Mutational analysis of a nanobody designed against an actinomycete ferritin

The target is a ferritin from Actinomycetes, a member of a well-known family of iron-storage proteins. The site is a largely helical surface, rich in glutamate and bordered by a loop.

Target sequence: MKMSEDLEVGFGRQITREFGSAMLYRQLAIELELRDLPGMASWMRAHATEELGHADRLIAHLVARGNHPLIGDITVPSIKADNVTELFEIALEAEQEISEAIRELYRLAEEQGDIDSRPTIDWFISEQIEEEDTVGEIVGRLRMVEEDGSGLLRIDAELASSGA

Starting nanobody (VHH) sequence: QVQLQESGGGLVQAGGSLRLSCAASGRTLGIITMGWYRQAPGKERELVATITDDGRTNYADSVRGRFTIARDNAKNTVYLQMNSLNPEDTAVYYCNAEKQSLVLGTVSDYWGQGTQVTVSS

All structures and binding outcomes here are computed predictions, not measurements. Residues are numbered sequentially along each chain, not by an antibody scheme.

The starting binder meets the target mainly through CDR1 and CDR3, with CDR2 reaching target K80. Each variant is made from the best design so far and compared with it.

Variant 1. L104R replaces a CDR3 leucine that rests against target T16 and R17 and shares a backbone hydrogen bond with T75. Taken alone, this mutation is predicted to loosen binding, and the starting design is retained. The arginine forms salt bridges with target E100 and E104, but it gives up the leucine's contacts and lies near the positive R17. The new ion pairs apparently do not cover those costs.

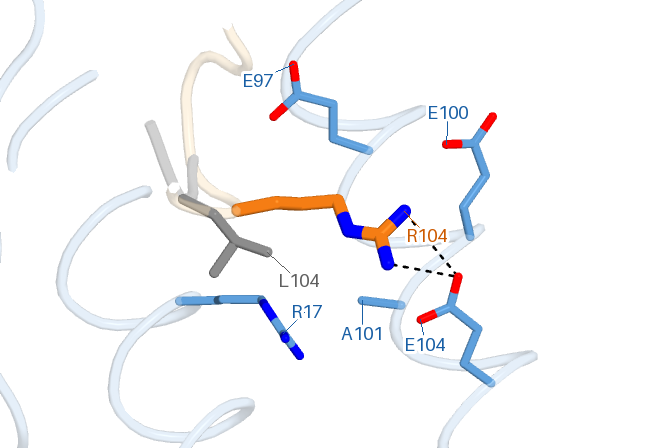
Binder L104R near target R17, E97, E100 and E104, with the earlier binder laid onto the new pose, the old side chain in gray, the new one in orange and target residues in blue. In every panel, a dashed line is a polar contact in that particular model; only those that persist from model to model count as bonds in the text.

Variant 2. Q100R, V103L and L104V alter CDR3 together. Binder Q100 grazes target P77, V103 sits among target R17, G20, S21, E97 and I98, and L104 lies on target T16 and R17. Modelled binding drops sharply, and the set is discarded. Binder R100 finds no lasting partner, L103 trades target G20 for L24, and the backbone bond to target T75 moves from position 104 to 103. Binder L102 also leaves target I90. Resizing the side chains may disturb how the loop seats, although no single mutation can be blamed.

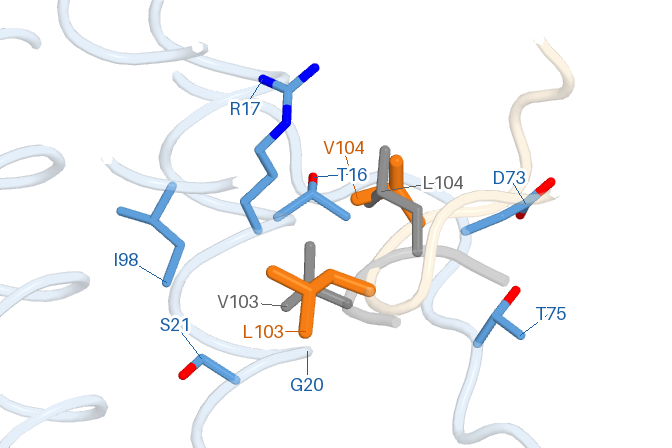
Binder V103L and L104V with target T16, R17, S21, T75 and I98.

Variant 3. S101K puts a long cation in place of the CDR3 serine that hydrogen bonds to target E97. Predicted target engagement is greatly reduced, so serine stays. The variant cannot be placed reliably on the target, and its contacts are unknown. Lysine complements glutamate in charge but may be too large for this position.

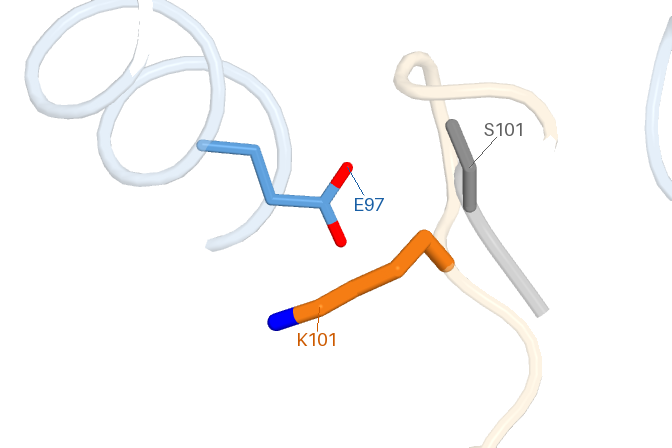
Binder S101K beside target E97.

Variant 4. D53S, K99R and L104I change the CDR2 aspartate paired with target K80, the CDR3 lysine paired with target E93, and the leucine on target T16 and R17. In the model the combination seems to hurt, and it is not kept. Binder I104 preserves the leucine's contacts and R99 bridges both target E93 and E97, but S53 lets go of K80. Binder R27 also loses its salt bridge to target E93, and L102 its contact with I90. These losses plausibly outweigh the gains.

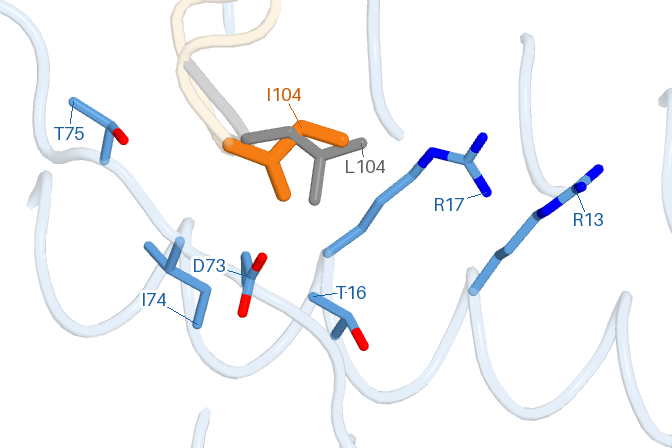
Binder L104I with target R13, T16, R17 and T75.

Variant 5. R27N, L102H and V103M replace the CDR1 arginine on target E93 and Q96, the CDR3 leucine on target I90, E93 and A94, and the valine lodged near target S21 and I98. This variant is expected to bind far less tightly than the best design so far and is set aside. No dependable pose emerges. Removing a salt bridge while reshaping neighboring hydrophobic anchors may be too disruptive, but the effects cannot be separated.

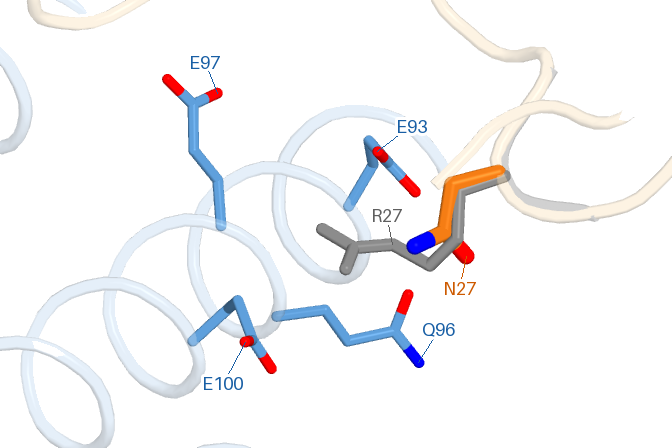
Binder R27N, laid onto the earlier design's pose, with target E93, Q96, E97 and E100.

Variant 6. I32R changes a CDR1 residue that has no persistent contact with the target. Computed binding holds steady, and the starting design remains in place. The arginine hydrogen bonds to the backbone of target S78. Such a peripheral bond probably offers little over a bond to water.

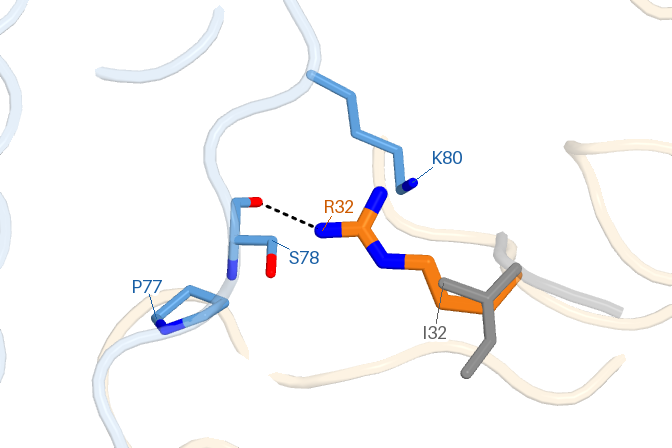
Binder I32R near target P77, S78 and K80.

Variant 7. R27W replaces the CDR1 arginine that lies along target E93 and Q96, forming a salt bridge with the first and a hydrogen bond to the backbone of the second. Predicted engagement is improved, and the mutation is carried forward. The tryptophan spreads across target E93, Q96, E97 and E100 and hydrogen bonds to Q96, while the backbones of binder T28 and L29 gain bonds to E93. A broad ring covering the aliphatic parts of these polar side chains appears to be worth more than the ion pair.

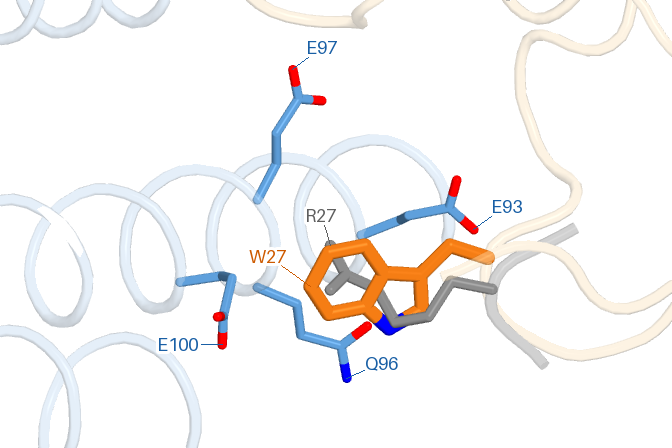
Binder R27W with target E93, Q96, E97 and E100.

Variant 8. G26D, V103I and G105R replace a CDR1 glycine that skims target E93, the valine now touching target R17, S21, A94, E97 and I98, and a CDR3 glycine that now only brushes target T75. The changes seem to hurt predicted binding badly and are dropped. Binder D26 makes no stable contact, I103 loses target S21, and R105 reaches target P77. The links from binder D53 to target K80 and from binder S101 to target E97 both disappear, suggesting that added CDR3 bulk unsettles the wider interface.

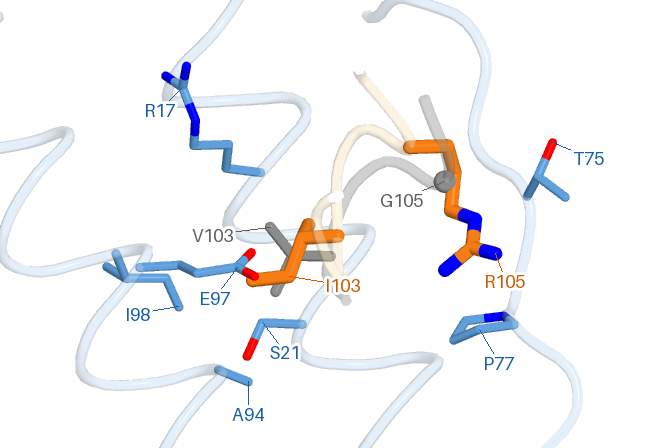
Binder V103I and G105R with target R17, S21, P77, E97 and I98.

Variant 9. S101T adds a methyl group to the serine bonded to target E97. By itself, this mutation is predicted to weaken binding greatly, so serine is again retained. The threonine presses against E97 without the hydrogen bond, the pose shifts, and binder W27 loses target E97 and E100. Together with S101K, this suggests that the position needs a small hydrogen bond donor and has little spare room.

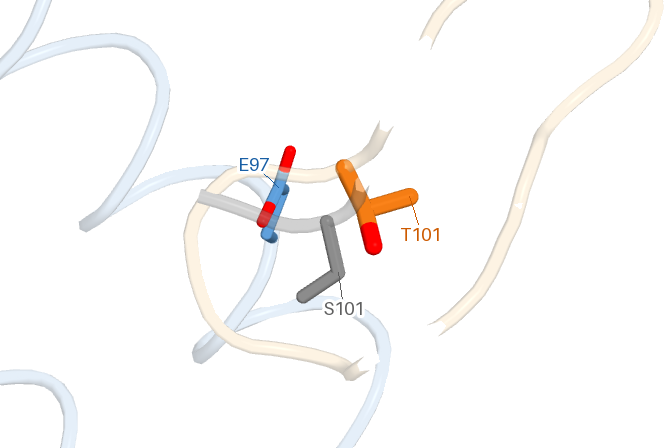
Binder S101T beside target E97.

Variant 10. L104R is now made alongside W27, with the leucine still on target T16 and R17. Binding falls steeply in the model, and leucine stays. This time the arginine keeps the backbone bond to target T75, but it loses T16 and sits close to both R13 and R17. Repulsion from this basic patch is a likely factor in both L104R results.

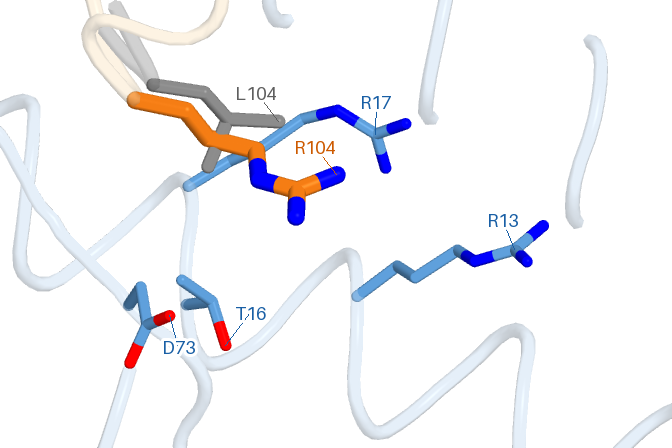
Binder L104R with target R13, T16, R17 and D73.

Variant 11. G105S gives a small polar side chain to the glycine that lightly touches target T75. Computed engagement is much reduced, and the mutation is not adopted. The serine has no consistent target contact, and the binder shifts so that its W27 leaves target E97 and E100 for E89 and L92. The local contacts do not explain why so small a change moves the pose.

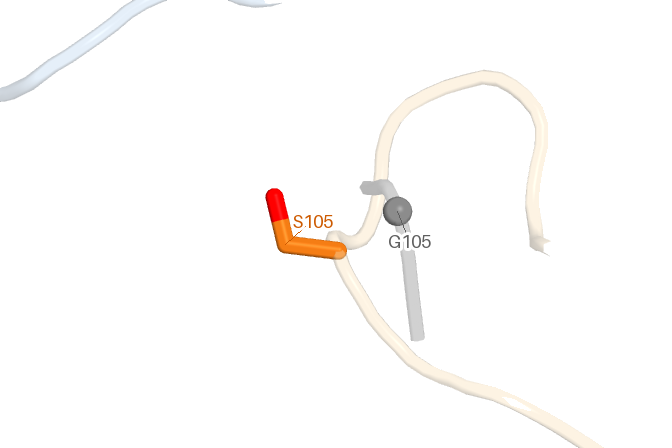
Binder G105S, with the earlier binder laid onto the new pose and no target residue near enough to draw.

Variant 12. L29G, V103K and G105Q alter the CDR1 leucine on target E89, I90 and E93, the valine near target R17 and I98, and the glycine beside target T75. Together they seem to hurt modelled binding severely, and none is kept. The complex has no trustworthy pose. A lysine in the valine's snug site, close to target R17, is one plausible cause, though the other mutations may contribute.

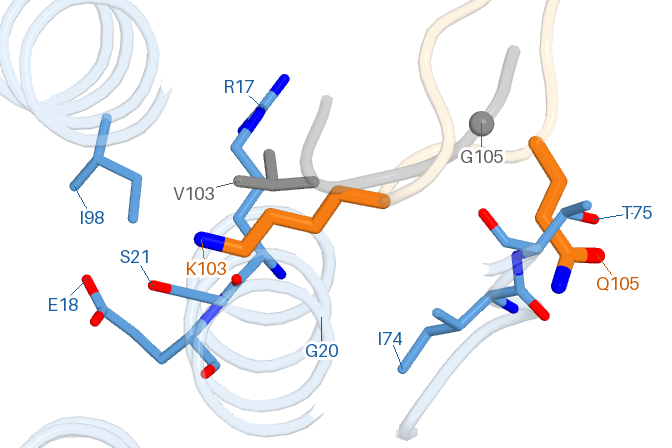
Binder V103K and G105Q, laid onto the earlier design's pose, with target R17, S21, T75 and I98.

Variant 13. L29H changes only the leucine on target E89, I90 and E93. According to the prediction, this variant may well bind more tightly, and it becomes the best design so far. The histidine keeps the same neighbors and the backbone bond to E93, while binder V103 loses target A94. The contacts therefore do not explain the gain, although a polar ring may suit the flanking glutamates better than leucine does.

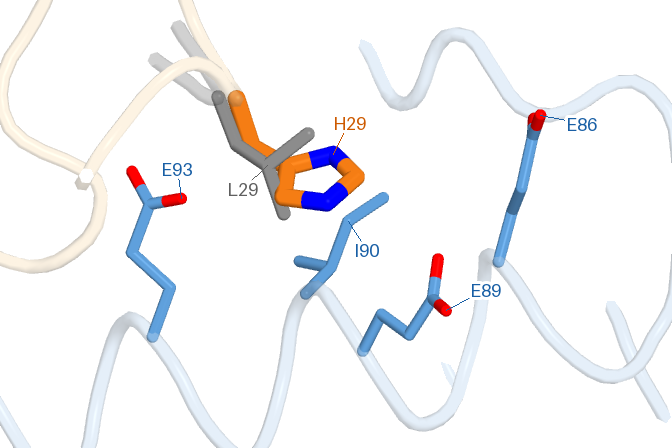
Binder L29H with target E86, E89, I90 and E93.

Variant 14. K99R, L102F and G105P replace the CDR3 lysine paired with target E93, the leucine on target I90, E93 and A94, and the glycine beside target T75. Predicted binding rises, and all three mutations are carried forward. Binder R99 bridges target E93 and E97, F102 gives up target A94 but reaches L24 and P77, and P105 rests on target D73. In CDR1, H29 gains contact with target E86 and a hydrogen bond to E89, and the G30 backbone bonds to target E93. Wider packing and charge pairing may offset the lost backbone bond between binder L104 and target T75, but the credit belongs to the set.

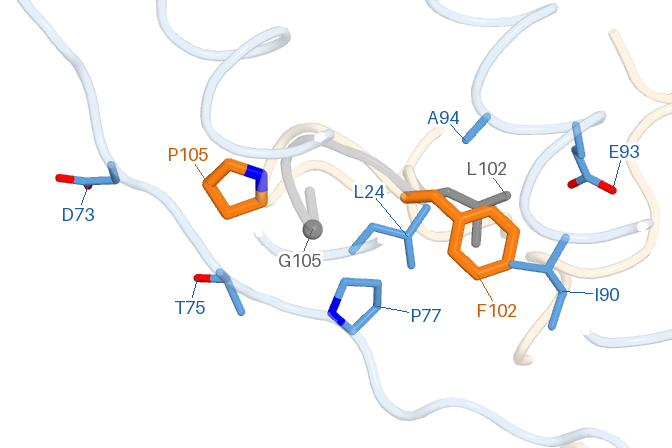
Binder L102F and G105P with target L24, D73, P77, I90 and E93.

Variant 15. W27K, H29K and R99D replace the tryptophan spanning target E93 to E100, the histidine on target E86, E89 and I90, and the arginine bridging target E93 and E97. Modelled engagement is greatly reduced, and the set is rejected. No reliable pose is found. Losing both rings and placing an aspartate beside glutamates probably costs more than the lysines can recover.

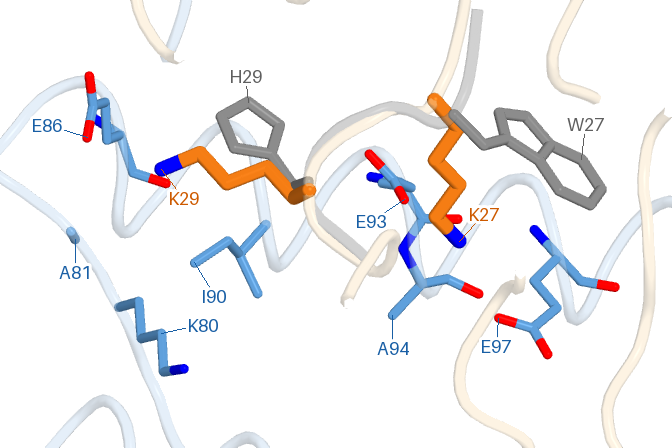
Binder W27K and H29K, laid onto the earlier design's pose, with target E86, I90, E93 and E97.

Variant 16. W27R restores the original arginine where tryptophan covers target E93, Q96, E97 and E100. The reversal seems to hurt predicted binding, so tryptophan stays. The arginine does not cover E97 or E100, fails to recover its salt bridge with E93, and lies near the like charge of target R103. This supports the inference from variant 7 that broad packing matters more here than positive charge.

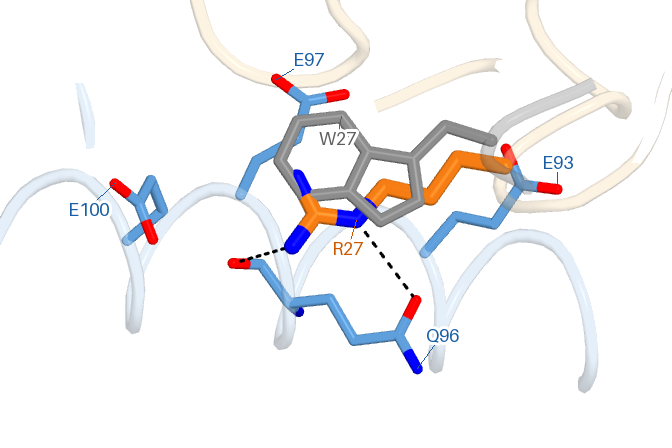
Binder W27R with target E93, Q96, E97 and E100.

The best design overall is variant 14, which carries R27W, L29H, K99R, L102F and G105P. It is predicted to bind far better than the starting design, and its interface is modelled with confidence.

Final sequence: QVQLQESGGGLVQAGGSLRLSCAASGWTHGIITMGWYRQAPGKERELVATITDDGRTNYADSVRGRFTIARDNAKNTVYLQMNSLNPEDTAVYYCNAERQSFVLPTVSDYWGQGTQVTVSS

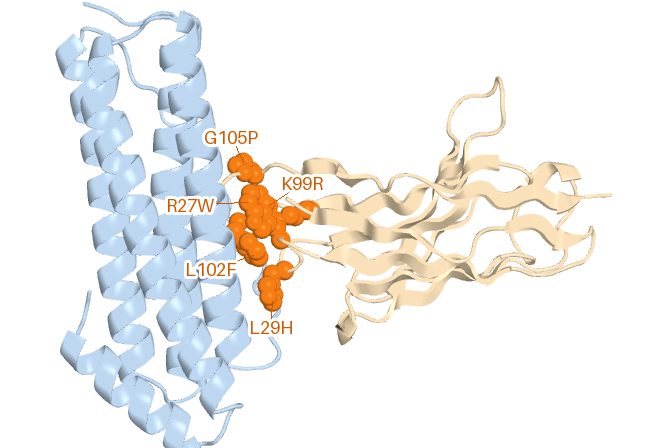
The whole final complex, with the target in pale blue, the binder in pale orange and the side chains that differ from the start as orange spheres.

The predictions favor a binder that covers the acidic helix around target E93 and E97 with rings and well-placed hydrogen bonds. In CDR1, this means tryptophan at 27 and histidine at 29, each supported by a single mutation, with the backbone of residues 28 to 30 bonding to target E93. In CDR3, they favor a small serine at 101 for target E97 and a hydrophobic leucine at 104 against target T16 and R17. Arginine at 99, phenylalanine at 102 and proline at 105 are favored as a group. The compact valine at 103 and the aspartate at 53, which pairs with target K80, appear worth keeping, although both are varied only in combinations. The predictions disfavor larger side chains at 101, serine at 105, arginine at 104 near target R13 and R17, and probably an acid at 99. Although the site is acidic, no single mutation to lysine or arginine improves predicted binding.